# Tuning a nanobody against a staphylococcal DUF1381 protein

The target, a DUF1381 domain-containing protein from Staphylococcus: MAKEVIGRNERVILVQVNTKTGDERALYKDDYGGGFQPTTNVAAATDFETKEKADKLAEMLNMLYSMTGNVFKAHSVSEVVERKFLDKELTDNVEKENETTERDTNS

The starting nanobody: QLQLVESGGGLVQAGGSLRLSCTASGSTYGMGWFRQGPGKEREFVAVISVSSGDTYYVDSVKGRFTISRDNAKNTLYLQMNSLKSEDTAVYYCAAARLRGHDEYAYWGKGTRVTVSS

The two are predicted to dock like this:
């Protein structure tokens, strides 16, 4: 069970790579204009939940990109973010809660 | 912002034909059609290169669907012949546009196609 801030969170996102420069952009769903657009703000990236869902969209985007010069490629990417309190007492409590939740989930 | 407006969807009997249109509000380098059937994920249908005219189709529509473009009008077409019930979906026009150093992708709101058996 993920906490809102503290703990470990995993997402599956898409990254657009400029194959000429190596520049990377995360992709986010644009609620107003539609489609998926590049950003340097990785936190804004859309969470696709699974590799299968991300790969399906990447295939569609890469079909479009190939028709516009074949410079850009979208790739599915696993993102892991861990946040810990630096106060040892609070860090120990969070780790204890995560261990209990994982055992309950696996049981 | 690039706007894409689809039209031409409707109800048609199996074996029939429809022609979809999509007008872009500005220049694009590539355009295509995607679709989403009931309870399914969005899937690729066809794409066309604006510069070369090269086309590519998903296997299930080859020989039945033809993608084309009027570059002067920034308008994309999909001629759909020999329609099957499996072609029932919302059809989305899509386009790619290079802005600065980044590639932007856009989808329209879609036009509904229903193929009755």
């Amino acid at each position: 069970m993920a906490k809102e801030v503290i703990g470990r969170n995993e997402r599956v996102i898409l990254v657009q790579v400029n194959t000429k420069t190596g520049d990377e952009r995360a992709l986010y769903k644009d609620d107003y204009g539609g489609g998926f657009q590049p950003t340097t703000n990785v936190a804004a990236a859309t969470d696709f939940e699974t590799k299968e869902k991300a790969d399906k969209l990447a295939e569609m985007l890469n079909m479009l990109y190939s028709m516009t010069g074949n410079v850009f490629k979208a790739h599915s990417v696993s993102e892991v973010v861990e946040r810990k309190f630096l106060d040892k007492e609070l860090t120990d409590n969070v780790e204890k809660e995560n261990e209990t939740t994982e055992r309950d989930t696996n049981s | 912002q690039l706007q894409l407006v689809e039209s031409g969807g409707g109800l048609v009997q199996a074996g029939g034909s429809l022609r979809l249109s999509c007008t872009a509000s500005g220049s694009t380098y590539g355009m295509g059609w995607f679709r989403q059937g009931p309870g399914k994920e969005r899937e690729f249908v066809a794409v066309i290169s604006v510069s070369s005219g090269d086309t590519y189709y998903v296997d299930s529509v080859k020989g039945r669907f033809t993608i084309s473009r009027d570059n002067a009008k920034n308008t994309l077409y999909l001629q759909m012949n020999s329609l099957k019930s499996e072609d029932t979906a919302v059809y989305y026009c899509a386009a790619a546009r290079l802005r600065g150093h980044d590639e932007y992708a856009y989808w329209g709101k879609g036009t509904r196609v229903t193929v009755s058996s």

The site combines a largely hydrophobic helical surface, including target M60, L61, L64, Y65, M67 and T68, with strands carrying target Q16, R25, Q37, P38 and F72. Every structure and binding effect here is a computer prediction, not a measurement.

Numbering is sequential along each chain and follows no antibody scheme. Residues belong to the nanobody unless labelled as the target's. Each round mutates the working design, the best variant so far, and is judged against it.

## The CDR3 loop and nearby CDR2

Round 1 combines Y56P and E103R. Y56 rests on target M63. E103, in the third binding loop (CDR3), lies against target Y65, T68 and F72, hydrogen-bonding to that threonine and, through its backbone, to target Q16. The pair is predicted to weaken binding. No reliable binding pose emerges, so contacts cannot show which mutation is responsible.

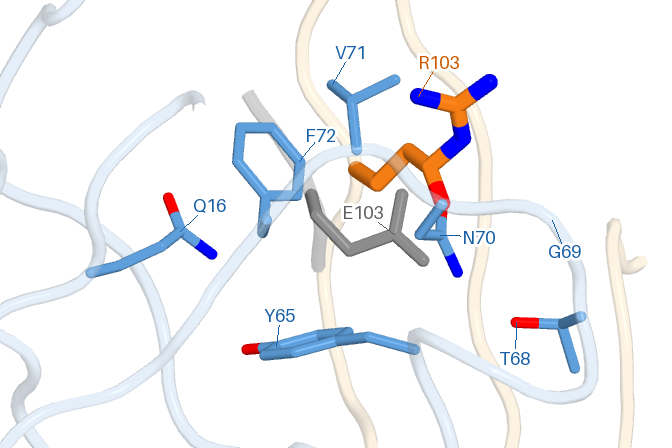
E103R near target Q16, Y65, T68 and F72, with the old side chain gray, the new one orange and target residues blue. In every panel, a dashed line is a polar contact in that particular model; the description keeps to bonds found in a majority of the models.

Round 2 makes L98R and D102E. L98 touches target F72, while D102 meets target P38 and forms a salt bridge with target R25. The variant comes out ahead in the prediction and becomes the working design. Both new residues keep the same partners. The longer glutamate may reach its partner more comfortably, or arginine may suit a partly exposed position, but neither is tested alone.

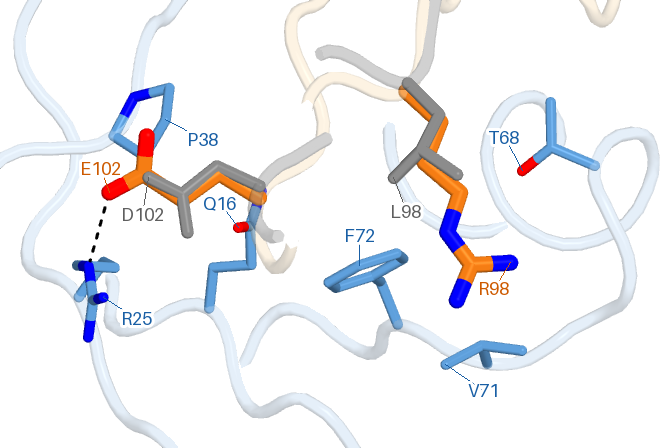
L98R and D102E with target R25, P38 and F72.

Round 3 tries E103Y, replacing the glutamate that sits against target Y65, T68 and F72. The result is a far poorer predicted binder. It has no dependable pose, though a plausible explanation is that the ring is too bulky for this spot.

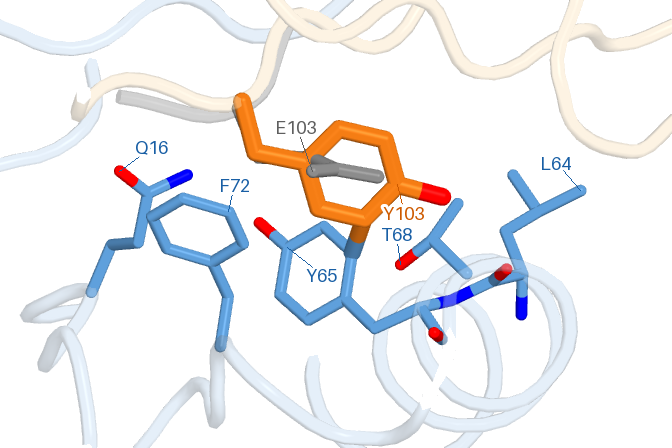
E103Y among target Q16, Y65, T68 and F72.

Round 4 pairs A95K with H101R. A95 only grazes target L64, and H101 brushes target N18, T21, D23 and F72. Binding is predicted to weaken sharply, and the nanobody cannot be placed with confidence. Two long, positive side chains may disturb the loop even where direct contact is slight.

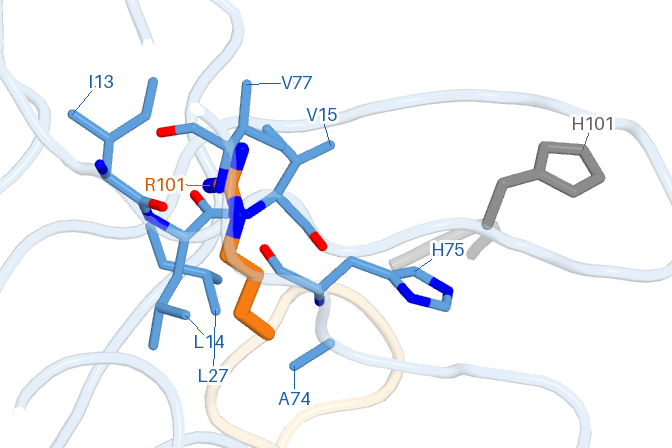
H101R laid onto the earlier design's pose, near target I13, L14, V15 and H75.

Round 5 joins A96K to E103R. A96 sits on target L64, and E103 on target Y65, T68 and F72. This variant scores far below the working design and yields no convincing complex. Lysine may fit badly against the leucine, although E103R could also account for the loss.

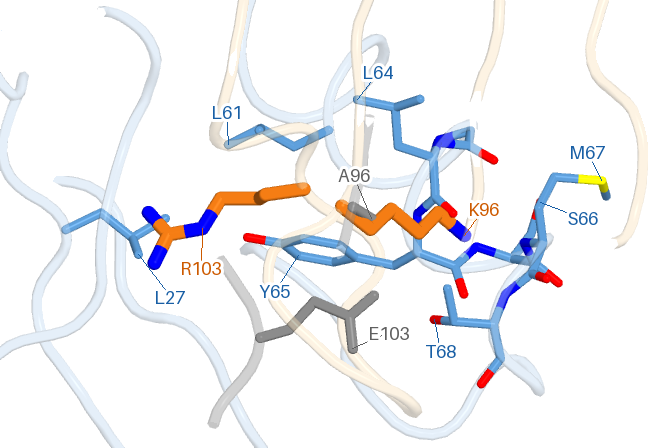
A96K and E103R laid onto the earlier design's pose, beside target L64, Y65 and T68.

Round 6 introduces D54S and H101G. Both original residues make only faint contact, D54 with target M67 and H101 with target N18, T21, D23 and F72. The pair is predicted to be neutral and is not kept. The nanobody binds differently in the model, with S54 on target M60 and G101 lacking a steady partner, so the tie says little about either position in the earlier pose.

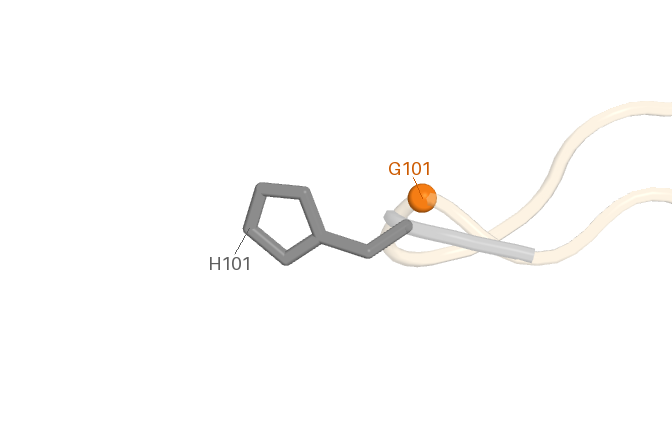
H101G with the old binder laid onto the new pose and no target residue close enough to draw.

Round 7 tests E103S, shortening the side chain that hydrogen-bonds to target T68. The mutation is predicted to be beneficial and is carried forward. Serine gives up target T68 but retains the backbone bond to target Q16 and the packing against target Y65 and F72. A small, neutral residue probably fits with less crowding or less cost for burying charge, consistent with the arginine and tyrosine results. A hydrogen bond is not always worth the side chain that makes it.

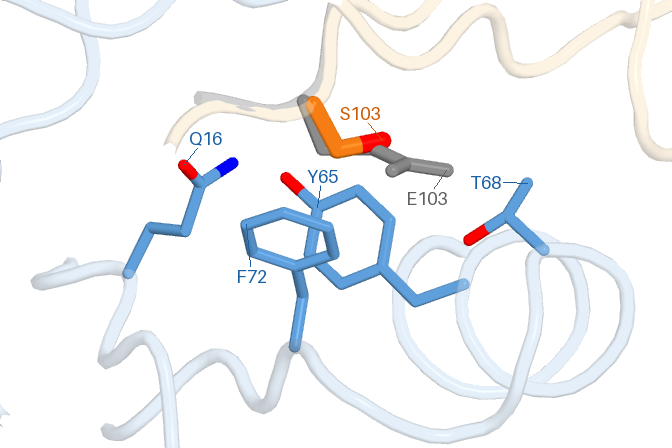
E103S with target Q16, Y65, T68 and F72.

## CDR3 between the target's strands and helix

Round 8 makes Y104D, where the tyrosine lies across target Q37 and P38. The variant comes out far behind in the prediction. Aspartate finds no lasting contact and the pose shifts, separating Y29 from target T68 and R98 from target F72, and breaking a backbone bond from H101 to target N18. The ring seems to position the binder well beyond its own patch.

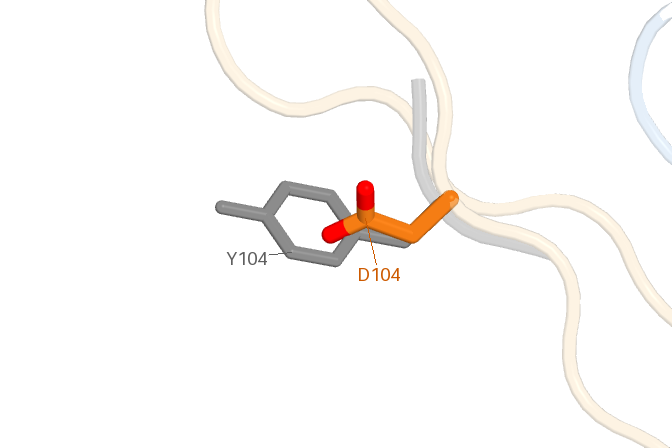
Y104D with the old binder laid onto the new pose and no target residue within drawing range.

Round 9 combines S103R and Y104T, altering the serine on target Y65 and F72 and the tyrosine on target Q37 and P38. Together they are predicted to be strongly deleterious. In a different pose, R103 meets target S66 close to the like charge of target K73, while T104 hardly reaches target S66. Repulsion and the missing ring may both contribute.

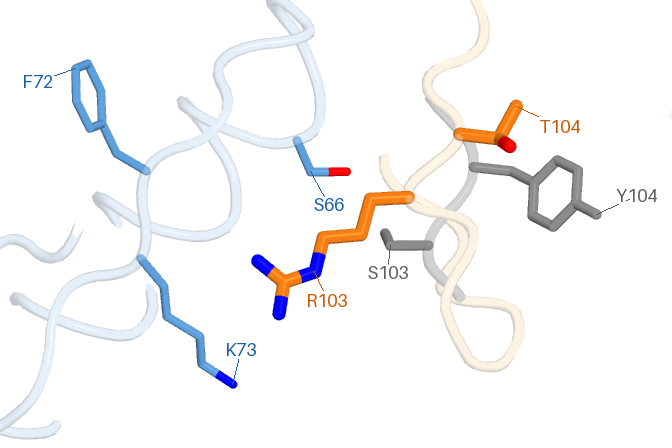
S103R and Y104T near target S66, F72 and K73, with the old binder laid onto the new pose.

Round 10 places A95P at the base of CDR3, where alanine just skims target L64. It scores far below the working design, with no trustworthy pose. Proline restricts the backbone and removes an amide hydrogen. Taken with the earlier lysine variant, this suggests that A95 supports the loop's shape.

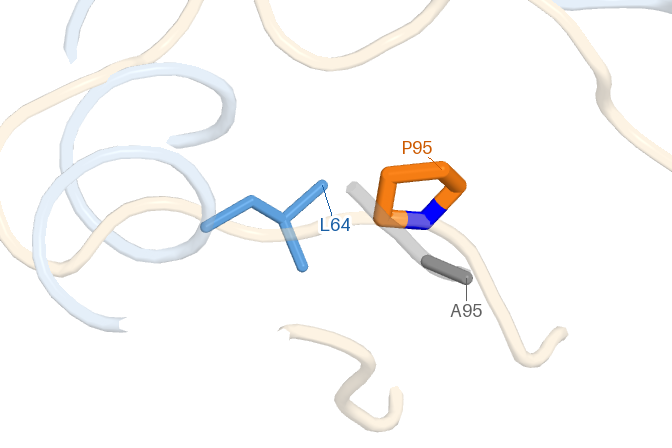
A95P laid onto the earlier design's pose, beside target L64.

Round 11 tries S103Q with A105G. S103 contacts target Q16, Y65 and F72, and the A105 backbone hydrogen-bonds to target F36 and Q37. The variant is a poorer predicted binder. It adopts another pose, in which both new residues bond to target S66. Glutamine may crowd its site, or flexible glycine may loosen the pairing with the target strand.

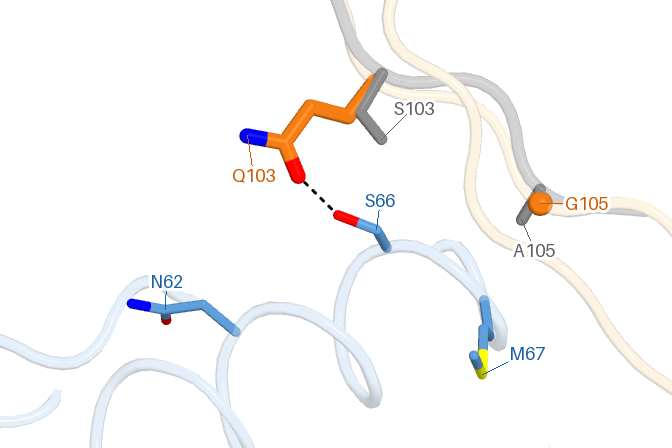
S103Q and A105G near target N62, S66 and M67, with the old binder laid onto the new pose.

## The helix face and the loops around it

Round 12 makes S49F, at a serine in glancing contact with target M67. It is predicted to weaken binding greatly. Phenylalanine often packs well against methionine, but there may be no room for it here. Without a reliable pose, that remains a guess.

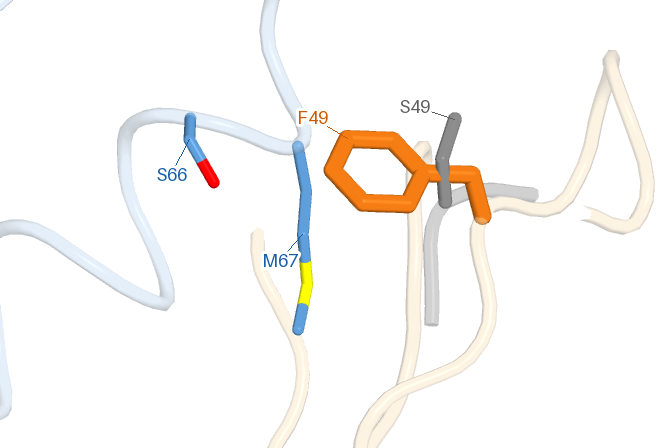
S49F beside target S66 and M67.

Round 13 tests G100I, at a CDR3 glycine with no persistent target contact. The variant falls far behind in the prediction. Isoleucine only brushes target N18 and F72, while H101 loses its hold on target N18 and T21, and E102 its packing on target R25. Glycine probably permits a turn that a branched residue distorts.

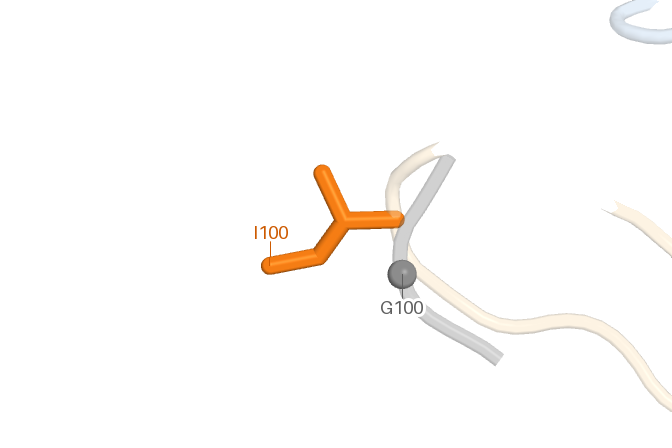
G100I, with no target residue near enough to show.

Round 14 couples I48L with S103Q. I48 scarcely reaches target M67, and S103 sits by target Q16, Y65 and F72. The result is a much poorer predicted binder. L48 stays marginal, and Q103 keeps serine's contacts while adding a hydrogen bond to target T68. Elsewhere, E41 loses a salt bridge to target K56 and H101 leaves target T21. A longer residue at 103 may again be unfavorable, though I48L could share the blame.

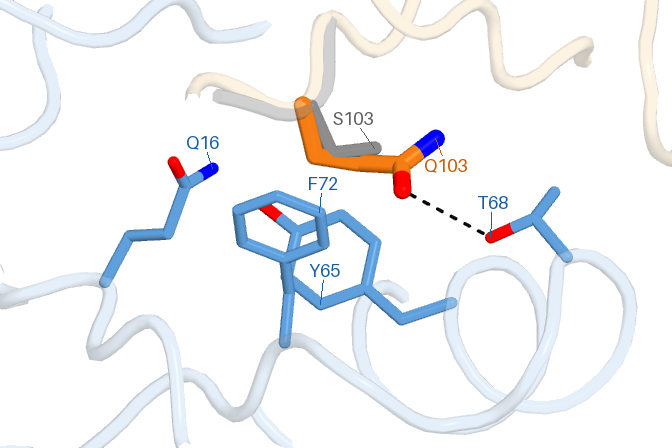
S103Q with target Q16, Y65, T68 and F72.

Round 15 brings together S49I and A105E. S49 lies at the edge of target M67, and A105 makes backbone bonds to target F36 and Q37. The combination is predicted to be highly deleterious, and no pose is well defined. Branching at 49 or a charge near the hydrophobic helix could be the cause.

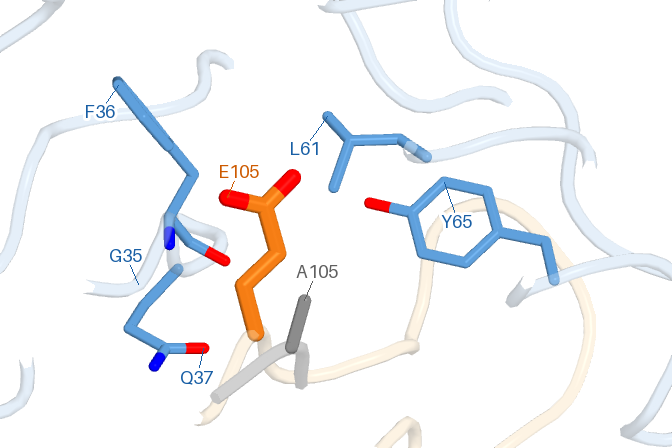
A105E laid onto the earlier design's pose, near target F36, Q37, L61 and Y65.

Round 16 makes R98Y and A105G. R98 lies along target V71 and F72 and bonds to the backbone of target T68, while A105 pairs with target F36 and Q37. The variant scores far below the working design. The pose shifts, neither new residue holds a contact, and A96 leaves target L64. Removing two supports at once probably unsettles the loop.

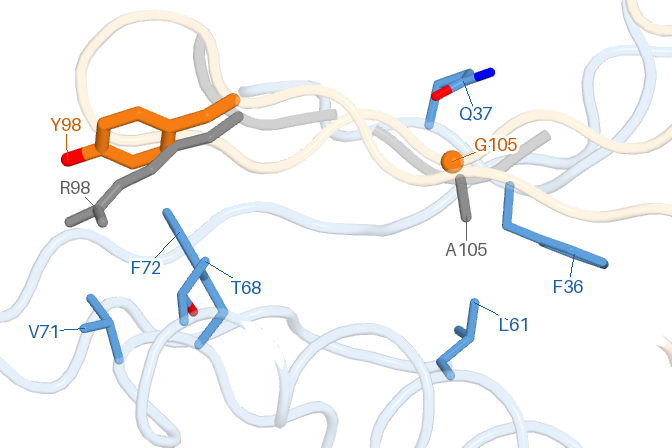
R98Y and A105G with target F36, Q37, T68, V71 and F72.

Round 17 pairs S49N with A105F, changing the serine that grazes target M67 and the alanine bonded to target F36 and Q37. The pair is predicted to strengthen binding, and both mutations join the working design. N49 settles against target M67. F105 preserves the backbone bonds and reaches target L61 and L64, while Y29 gains target L64, Y65 and M67. Fuller coverage of the hydrophobic helix is a likely reason, but the credit cannot be divided between the mutations.

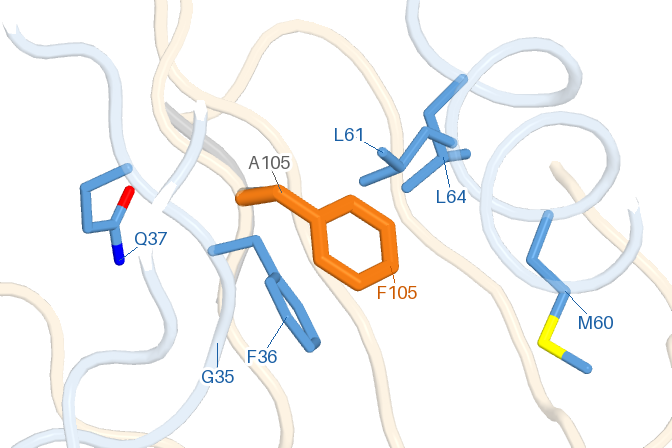
A105F with target F36, Q37, L61 and L64.

Round 18 tries A96W, enlarging the alanine that rests on target L64. Binding is predicted to weaken substantially. Tryptophan touches target L64 and hydrogen-bonds to target T68, and F34 and Y56 gain contacts too. However, Y29 trades its packing on target L64, Y65 and M67 for a bond to the backbone of target T68. The large ring may displace better packing than it supplies.

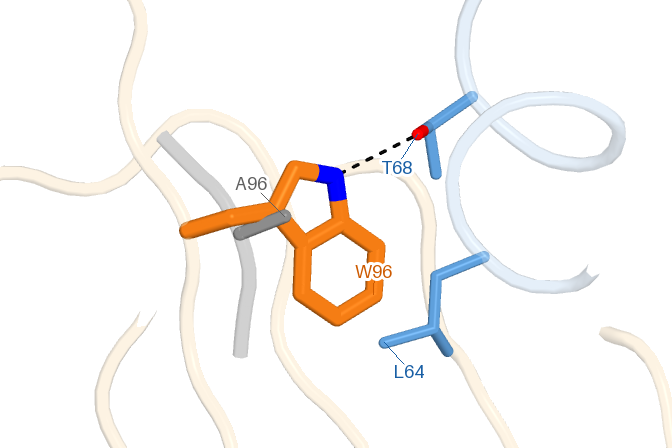
A96W beside target L64 and T68.

## The whole interface

The best design carries S49N, L98R, D102E, E103S and A105F, and is a far better predicted binder than the start, with a confidently modelled interface.

Its sequence: QLQLVESGGGLVQAGGSLRLSCTASGSTYGMGWFRQGPGKEREFVAVINVSSGDTYYVDSVKGRFTISRDNAKNTLYLQMNSLKSEDTAVYYCAAARRRGHESYFYWGKGTRVTVSS

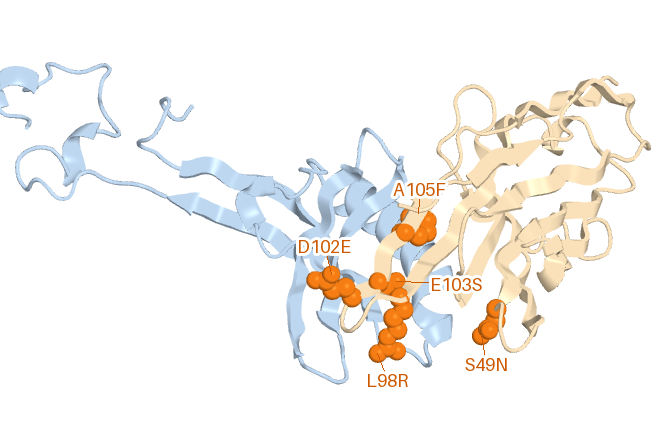
The final complex, with the target pale blue, the binder pale orange and side chains that differ from the start as orange spheres.

The predictions favor a binder that covers the target's helix with hydrophobic side chains, here Y29, F34, F44, V47, F105 and W107. Along the strands, they favor an aromatic ring at 104 over target Q37 and P38, and a small residue such as serine at 103. The preferred model also keeps backbone bonds from 103 and 105, acidic residues facing target R25 and K56, and R98 against target F72. Support for N49, R98, E102 and F105 comes only from paired mutations.

The predictions argue against bulk at 96 and 103, large hydrophobic groups at 49, proline at 95 and a branched residue in place of G100. Glycine or glutamate at 105 also looks unfavorable, though neither is tested alone. Overall, they favor added packing that leaves the shape of CDR3 and the neighboring contacts intact.